# Fitting a minibinder to a bacterial GIY-YIG domain

The target is a bacterial protein containing a GIY-YIG domain, a fold best known from nucleases. The site considered here combines helices with neighbouring loops and presents a mixture of charged, polar and hydrophobic side chains.

Target sequence: MNFEYIDKLIENCNLAKKAKPIKEFALDINDMSILDNIKNAIYIIEELNGDKQKTFENLKNYKNKKERACPKLNEPSKIMYVGSSKTNLKKRIKEHIGDGSKSTYSLQLKHWFKGEYKITIKIYDDISRNVLQLIEDNLSYQLKPAFGKQGANNKNS

Starting binder sequence: MKKLSYDEAVELARRLGRRFSRAQFAVMNDAEDYEFLRKVLRENGVEVDDPDLLEAMLRAFLDR

The two are predicted to dock like this:
């Protein structure tokens, strides 16, 4: 029996476990030039000094208006979103801020959120899309963000 | 006919991606992901040269 498929999955999991960020920092949203040409990144968007229950209800209400594509609702958490970007991190972060297309699933922050937030960036070197996805899946499983997928499960209204 | 807005292109990619199993992509490398998306788009009369749009379409196609 040929185990090529299984061996590829095991290899990706091993690579994801061994991978470490080459750089990690908190983003200054007033100077996004640091994101120019950034690839292979994980990002964590976290509410600061707010009320996670109120924040959860506010996105729920905004999502119900169906004006812009919003992520899955989970449970209230100070960690709002965990995601990744393989190629254009700057564009992806701008999408979450609310400057992207209305059909692109993102937090849409400027359209409903009035609080403070922090974005932590973790940059990886030369890893495949599947390896980056496994790192994101594992982190979102651990952190239980209020919005978006937790682990590999991202399908919800 | 082949002139889609950004939003139309992303929604098309999302629709087309529903035809395929996620297990199929679990062992594809990055180049194979783009080649597969481009093949499906050509079968539907669509060609995309904008790399930012193509990346957004790939994300919607893979539903990640």
């Amino acid at each position: 029996m040929n185990f090529e498929y299984i061996d590829k999955l095991i290899e990706n999991c091993n690579l994801a476990k061994k991978a470490k960020p080459i750089k990690e920092f908190a983003l200054d949203i007033n100077d996004m030039s640091i994101l120019d040409n950034i690839k292979n990144a994980i990002y964590i968007i976290e509410e600061l000094n707010g009320d996670k229950q109120k924040t959860f209800e506010n996105l729920k209400n905004y999502k119900n208006k169906k004006e812009r594509a919003c992520p899955k609702l989970n449970e209230p958490s100070k960690i709002m979103y965990v995601g990744s970007s393989k190629t254009n991190l700057k564009k992806r972060i701008k999408e979450h801020i609310g400057d992207g297309s209305k059909s692109t699933y993102s937090l849409q922050l400027k359209h409903w959120f009035k609080g403070e937030y922090k974005i932590t960036i973790k940059i990886y070197d030369d890893i495949s899309r599947n390896v980056l996805q496994l790192i994101e899946d594992n982190l979102s499983y651990q952190l239980k963000p209020a919005f978006g997928k937790q682990g590999a499960n991202n399908k919800n209204s | 006919m082949k002139k889609l807005s950004y939003d139309e292109a992303v929604e098309l990619a999302r629709r087309l991606g529903r035809r395929f199993s996620r297990a199929q992509f679990a062992v594809m490398n990055d180049a194979e992901d783009y080649e597969f998306l481009r093949k499906v788009l050509r079968e539907n009369g669509v060609e995309v040269d904008d790399p930012d749009l193509l990346e957004a379409m790939l994300r919607a196609f893979l539903d990640r």

The binder has 64 residues and begins without a reliable placement on the target. All structures and outcomes here come from computation, and none was measured. Each candidate swaps one or more binder residues and is compared with the parent sequence, the best design up to that point.

## 1. Positions 7 and 64

Swapping Asp7 to Tyr in helix 1 and Arg64 to Pro at the C-terminus reduces predicted binding. Both swaps remove a charge, but neither the parent nor the candidate docks reliably, so no contact explains the loss. The starting sequence remains the parent.

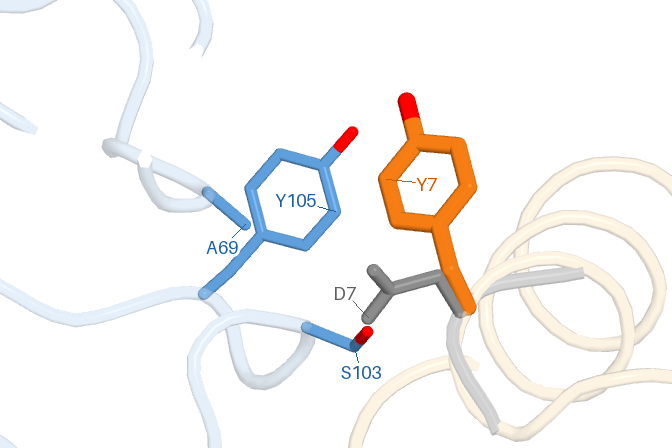
Asp7 to Tyr near target Ala69, Ser103 and Tyr105, with the old binder laid onto the new pose (old side chain gray, new orange, target blue). Each close-up shows one of several predicted models, with close polar atoms joined by dashes; the description keeps to bonds found in a majority of the models.

## 2. Positions 7, 34, 63 and 64

This candidate combines Asp7 to Gln in helix 1, Tyr34 to Gln in helix 3, and Asp63 to Glu and Arg64 to Thr in the tail. The set is predicted to be deleterious and is dropped. With the binder's position still uncertain, no single swap can be blamed.

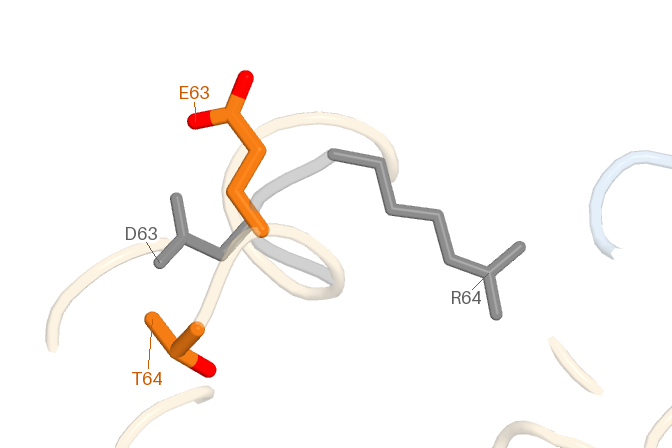
Arg64 to Thr and Asp63 to Glu, with the old binder laid onto the new pose and no target residue close enough to draw.

## 3. Position 30

With Asp30 to His in helix 3, the modelled interaction gets weaker. A small acid gives way to a mostly neutral ring, but there is no dependable pose to show why that matters. Asp30 stays.

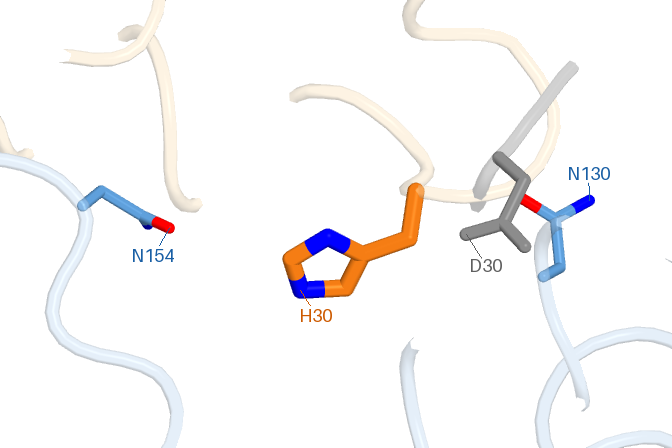
Asp30 to His near target Asn130 and Asn154, with the old binder laid onto the new pose.

## 4. Position 59

Arg59 to Lys, in helix 4, reduces predicted binding. Lysine keeps the charge while giving up arginine's flat, hydrogen-bonding guanidinium group. The docking is too uncertain to tie the result to that difference, and arginine is retained.

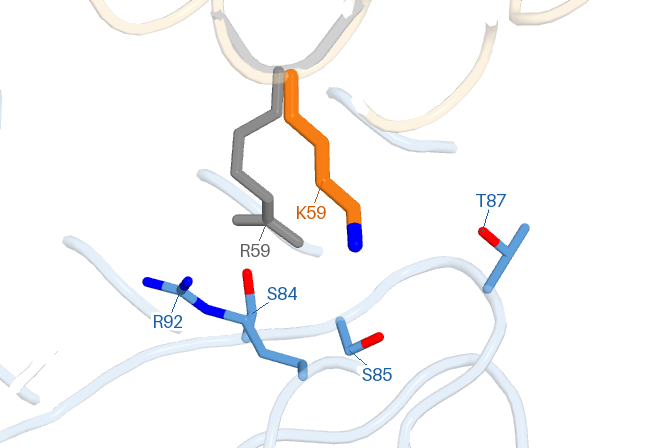
Arg59 to Lys beside target Ser84, Ser85, Thr87 and Arg92.

## 5. Positions 14 and 58

When Arg14 to His in helix 1 is paired with Leu58 to Asn in helix 4, the modelled interface deteriorates. Both new residues favor helices less than the old ones, though no trustworthy contacts are available to explain the outcome. Neither swap is kept.

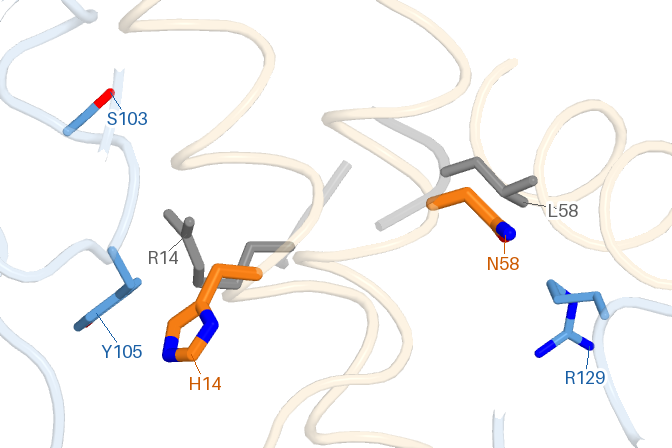
Arg14 to His and Leu58 to Asn, with target Ser103, Tyr105 and Arg129.

## 6. Positions 22 and 59

Arg22 to Phe in helix 2, together with Arg59 to Thr in helix 4, is predicted to be deleterious. The binder sheds positive charge and still finds no settled position, which leaves the cause open. The parent stands.

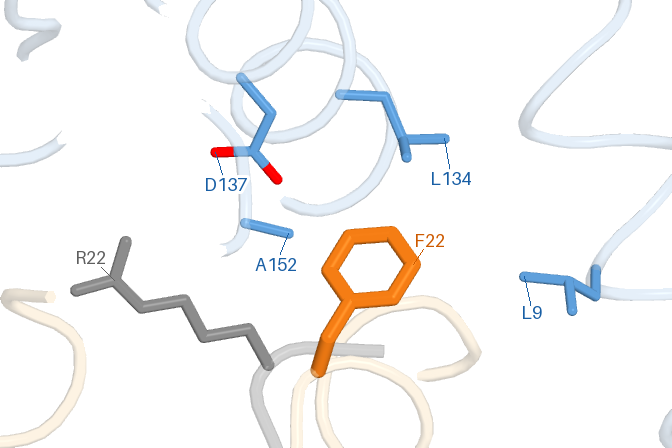
Arg22 to Phe near target Leu9, Leu134, Asp137 and Ala152, with the old binder laid onto the new pose.

## 7. Positions 55 and 64

Glu55 to Asp in helix 4 and Arg64 to Lys at the C-terminus leave predicted binding essentially unchanged. Each swap shortens a side chain while preserving its charge, and the placement remains unresolved. The starting sequence continues as parent.

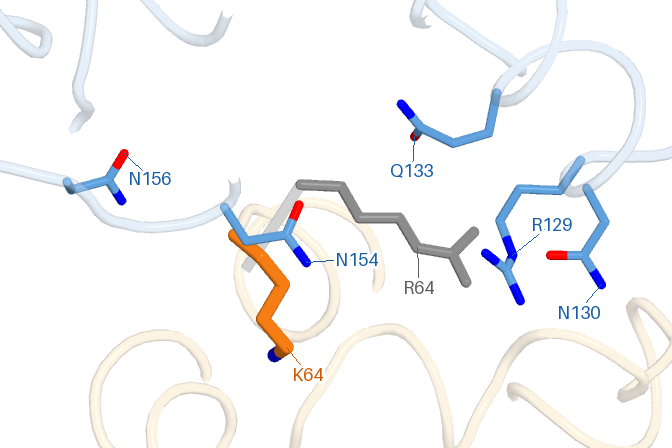
Arg64 to Lys with target Arg129, Asn130, Gln133, Asn154 and Asn156.

## 8. Positions 6 and 10

Helix 1 receives Tyr6 to Glu and Val10 to Ile, and the modelled interface improves greatly. The binder now takes up a well-defined position. Its Glu6 forms a salt bridge with target Lys91 and rests against target Ser101, while its Ile10, one turn along the helix, lies against target Ser103.

A plausible reading is that the carboxylate supplies a charge match that tyrosine could not, while isoleucine's extra carbon helps it reach the target loop. Because the swaps arrive together, their shares cannot be separated. Both enter the parent sequence.

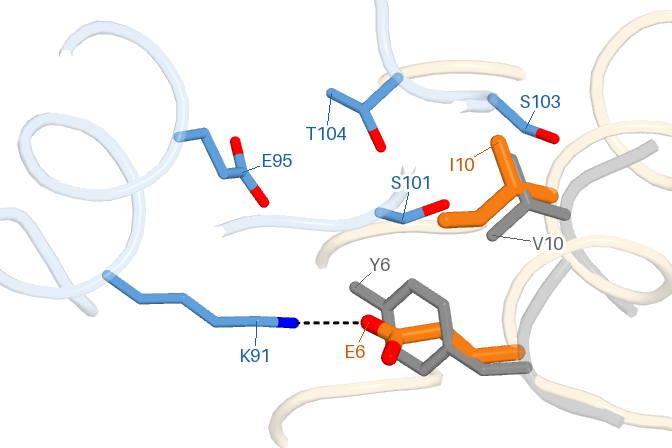
Tyr6 to Glu and Val10 to Ile, with target Lys91, Glu95, Ser101, Ser103 and Thr104.

## 9. Position 34

Tyr34 to Glu, in helix 3, makes the modelled interaction much stronger. Tyrosine donated or accepted a hydrogen bond with target Arg129, and glutamate meets the same residue in a salt bridge. Elsewhere, binder Asp30 also pairs with that arginine, and binder Asp52 settles against target Asn88.

This single swap suggests that the target's arginine is better served here by a full negative charge than by a neutral hydroxyl. Glu34 is carried forward.

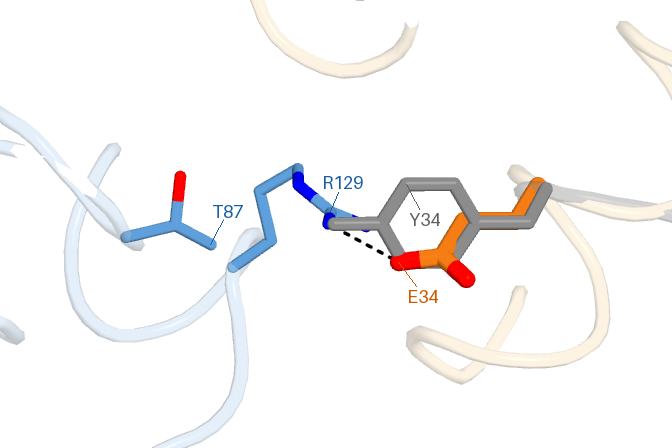
Tyr34 to Glu beside target Thr87 and Arg129.

## 10. Positions 6, 23, 25 and 33

The swaps are Glu6 to Tyr in helix 1, Ala23 to Glu and Phe25 to Leu in helix 2, and Asp33 to Phe in helix 3. Predicted binding is sharply reduced.

Tyr6 offers target Lys91 a hydrogen bond in place of a salt bridge, although it also removes an acid from the vicinity of target Glu95. Phe33 lies against target Arg129 and Asn130 without the ionic pairing that Asp33 had with the arginine. Binder Asp30 loses its own bridge to Arg129, and binder Asp7 lets go of target Lys102. In helix 2, backbone hydrogen bonds to target Tyr5 and Asn130 survive, and Glu23 adds contact with that tyrosine.

The combined loss of polar contacts may explain the decline, but no swap is isolated. The candidate is discarded.

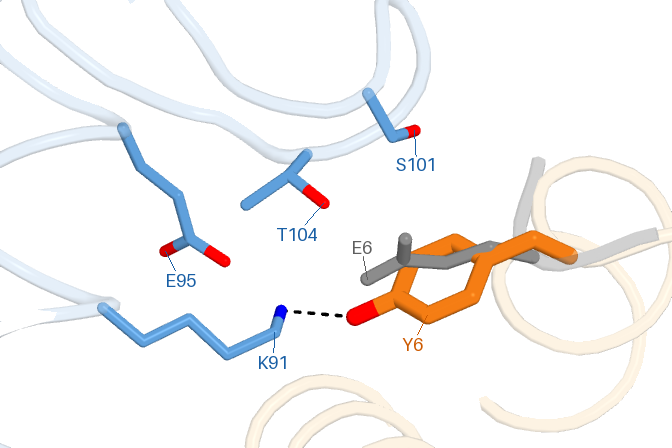
Glu6 to Tyr with target Lys91, Glu95, Ser101 and Thr104.

## 11. Positions 11 and 26

Glu11 to Arg in helix 1 and Ala26 to Leu in helix 2 weaken the modelled interaction. Arg11 still hydrogen-bonds to target Ser103 but no longer fits as closely against it. Leu26 preserves the backbone hydrogen bonds to target Asn12 and Asn130 and adds hydrophobic contact with target Leu9 and Leu134. Meanwhile, binder Arg64 loses its hydrogen bond to Asn130. The added contact does not carry the pair, and both swaps are dropped.

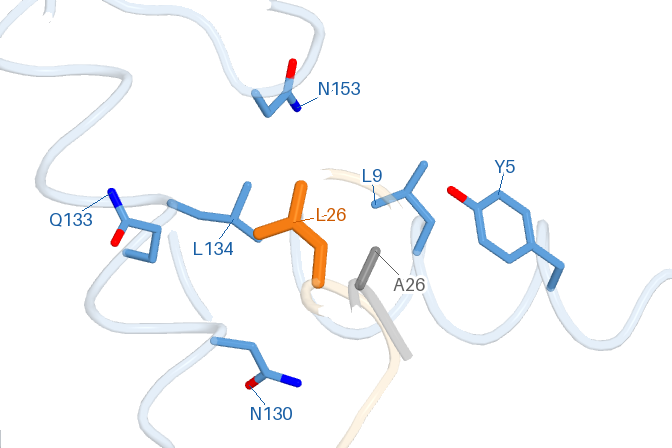
Ala26 to Leu among target Tyr5, Leu9, Asn130, Gln133, Leu134 and Asn153.

## 12. Positions 6, 10, 23 and 25

With Glu6 to Val and Ile10 to Tyr in helix 1, plus Ala23 to Met and Phe25 to Tyr in helix 2, the modelled interface deteriorates severely. The binder no longer has a reliable placement. Valine cannot form a salt bridge with target Lys91, and tyrosine may be too bulky where isoleucine met target Ser103. The helix 2 swaps could also contribute. The parent is kept.

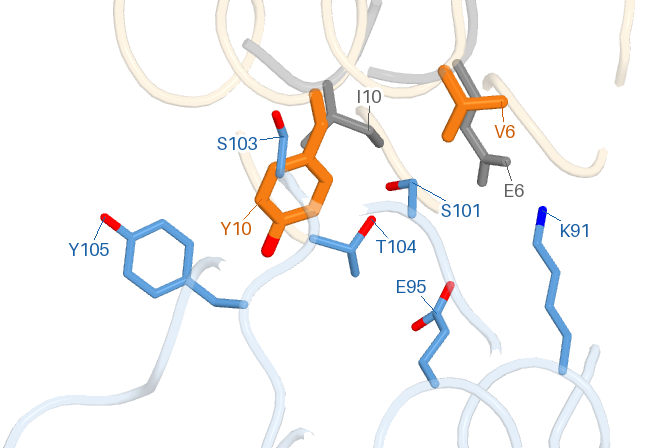
Ile10 to Tyr and Glu6 to Val, with target Lys91, Glu95, Ser101, Ser103, Thr104 and Tyr105.

## 13. Position 26

On its own, Ala26 to Leu in helix 2 is predicted to be deleterious. The backbone hydrogen bonds to target Asn12 and Asn130 remain, and leucine gains contact with target Leu9, so the contacts do not explain the decline. Perhaps a large side chain is awkward where the binder's main chain approaches the target so closely. The swap could account for at least part of the result in candidate 11. Alanine stays.

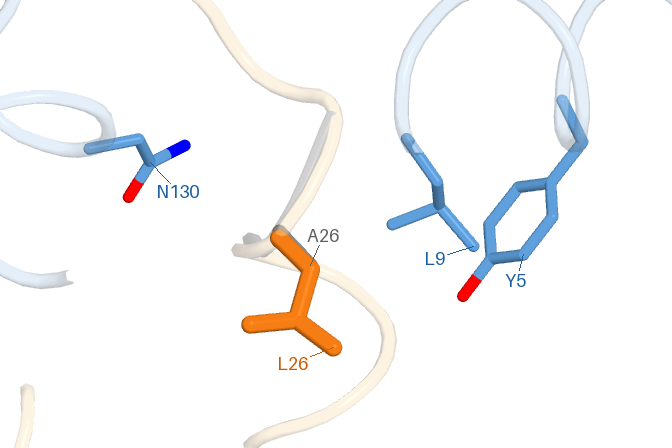
Ala26 to Leu beside target Tyr5, Leu9 and Asn130.

## 14. Positions 10 and 59

Ile10 to Leu in helix 1 and Arg59 to Phe in helix 4 greatly reduce predicted binding, and the defined pose is lost. In the parent, Arg59 hydrogen-bonds to the backbone of target Ser84 and lies against target Arg92 despite their shared charge. Phenylalanine's side chain cannot make that hydrogen bond. Leucine matches isoleucine in size but branches differently, which may spoil the fit against target Ser103. Either swap could be responsible, and neither is adopted.

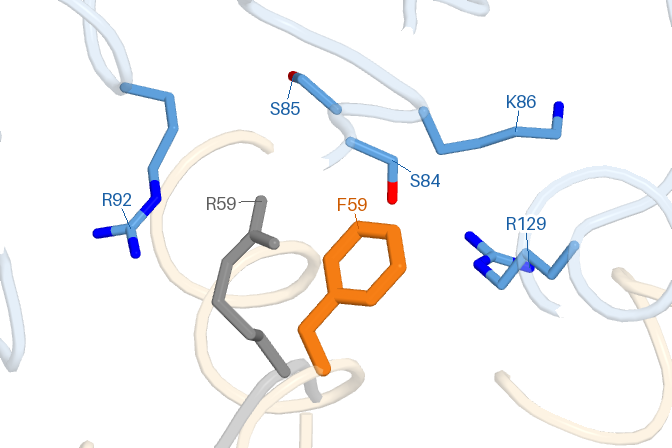
Arg59 to Phe with target Ser84, Ser85, Lys86, Arg92 and Arg129.

## 15. Positions 23, 33, 54 and 63

This candidate carries Ala23 to Ser in helix 2, Asp33 to Leu in helix 3, Leu54 to Phe in helix 4 and Asp63 to Gly in the tail. Together they are predicted to be beneficial.

Ser23 keeps the backbone hydrogen bond to target Tyr5. Leu33 trades a salt bridge with target Arg129 for nonpolar contact with it, which arginine's long side chain can accommodate. Position 54 has no lasting target contact before or after, and Gly63 gives up only a glancing touch on target Asn154.

Elsewhere, binder Arg59 gains a salt bridge with target Glu95, and binder Glu6 is no longer close to that same acid. These changes may outweigh the loss of binder Asp30's bridge to Arg129 and binder Asp52's snug fit against target Asn88. No swap can be credited alone, although an acid at position 33 appears dispensable in this setting. All four join the parent sequence.

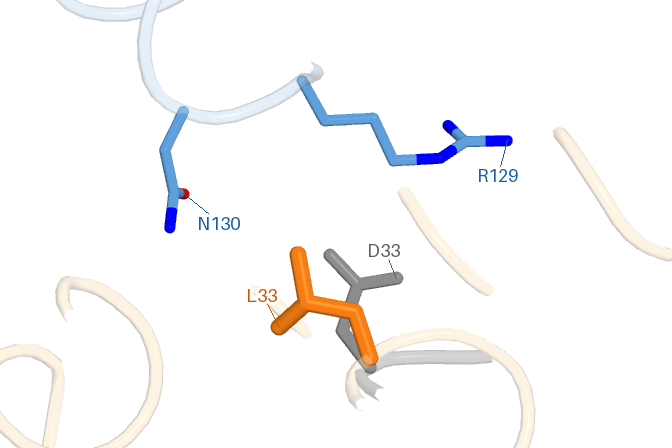
Asp33 to Leu beside target Arg129 and Asn130.

## 16. Position 58

After Leu58 to Lys in helix 4, the modelled interaction gets much weaker. Leucine lay against target Arg129, whereas lysine makes no persistent contact with the target. Binder Glu34 loses its salt bridge to Arg129, binder Asp30 leaves target Ser128, and binder Arg64 shifts its hydrogen bond from target Asn130 to Gln133.

The likely explanation is that lysine both removes a hydrophobic support and brings positive charge toward the target's arginine, unsettling the neighbouring contacts. Leu58 is retained.

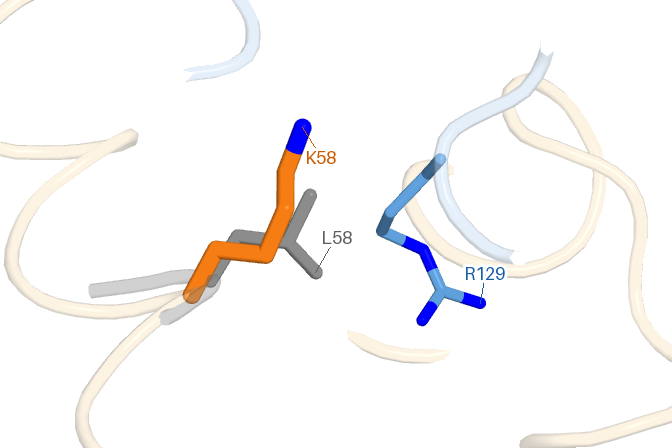
Leu58 to Lys near target Arg129.

## 17. Positions 10, 14, 25 and 59

Ile10 to Leu and Arg14 to Met in helix 1 accompany Phe25 to Ile in helix 2 and Arg59 to Lys in helix 4. The combination is predicted to be strongly deleterious.

Helix 1 largely releases the target loop. Leu10 only grazes target Thr104, and Met14 loses arginine's hydrogen bond to the target Ser103 backbone and its contact with target Tyr105. Binder Glu6, Asp7 and Glu11 also lose contacts with target Ser101, Lys102 and Ser103, respectively.

Ile25 keeps the backbone bond to target Asn130. Lys59 reaches the backbone of target Ser84 but gives up the salt bridge to target Glu95 while staying near the positive target Arg92. The damage is too widespread to assign to one swap, and the parent stands.

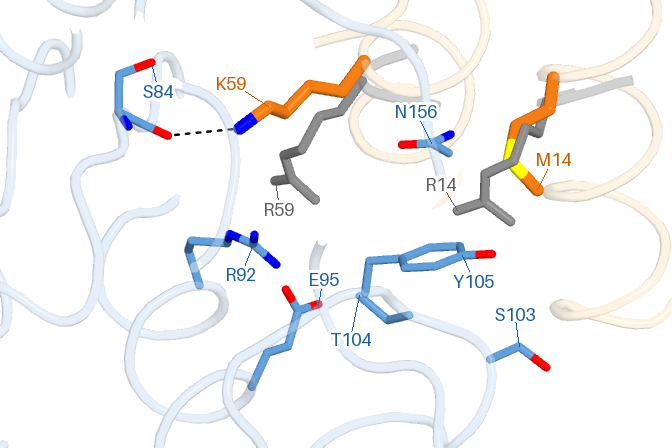
Arg59 to Lys and Arg14 to Met, with target Ser84, Arg92, Glu95, Ser103, Thr104, Tyr105 and Asn156.

## 18. Position 53

Leu53 to Lys, in helix 4, is predicted to be roughly neutral. Leucine only brushed target Lys91, and lysine has no lasting partner, although binder Glu6 is again close to the like-charged target Glu95. Position 53 seems to sit at the rim of the interface, which would explain why it tolerates a swap that position 58 does not. The parent is unchanged.

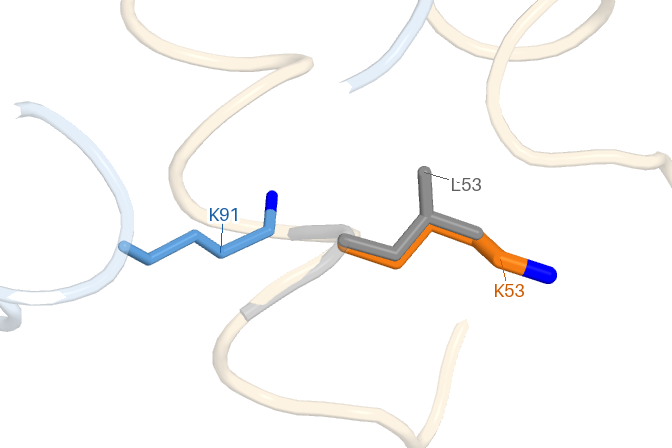
Leu53 to Lys near target Lys91.

## What the target asks of a binder

The best design is candidate 15, which also inherits the swaps of candidates 8 and 9. It has a confidently modelled interface, and its predicted binding is greatly improved over the start.

Final binder sequence: MKKLSEDEAIELARRLGRRFSRSQFAVMNDAELEEFLRKVLRENGVEVDDPDLFEAMLRAFLGR

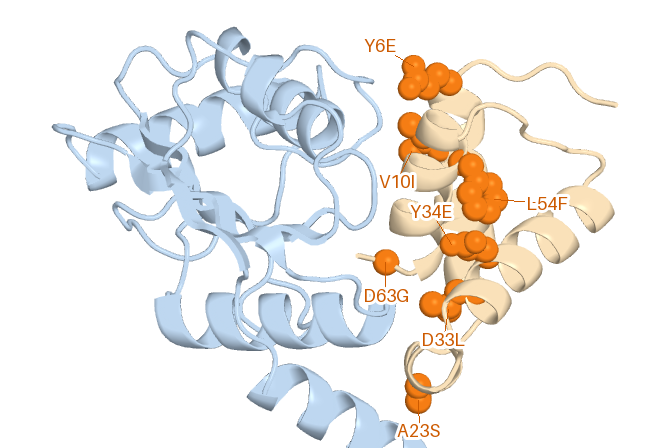
The final complex, with the target pale blue, the binder pale orange and side chains that differ from the start as orange spheres.

The predictions favor a mixture of acidic and hydrophobic side chains around target Arg129. Binder Glu34 and Glu55 form salt bridges to it, while Leu33 and Leu58 lie against it. Binder Asp30 hydrogen-bonds to its backbone and pairs with target Lys86. Single swaps give the clearest support to glutamate at position 34 and leucine at position 58.

In helix 1, the favored pattern is an acid at position 6 for target Lys91 and isoleucine at position 10 against target Ser103. Binder Asp7, Glu11 and Arg14 supply hydrogen bonds to the target loop from Ser101 to Ser103. In helix 4, binder Asp52 hydrogen-bonds to target Asn88 and binder Arg59 pairs with target Glu95, while binder Arg64 in the tail reaches target Asn130.

Binder positions 23, 25, 26 and 28 engage target Tyr5, Asn12 and Asn130 through backbone hydrogen bonds, and binder Val27 rests on target Tyr5, Lys8 and Leu9. Small alanine is preferred to leucine at position 26.

The predictions argue against positive charge at position 58, extra bulk at position 26 and replacing Arg59. Replacing Glu6 or Ile10 also looks risky, although those swaps were only tried in combination with others.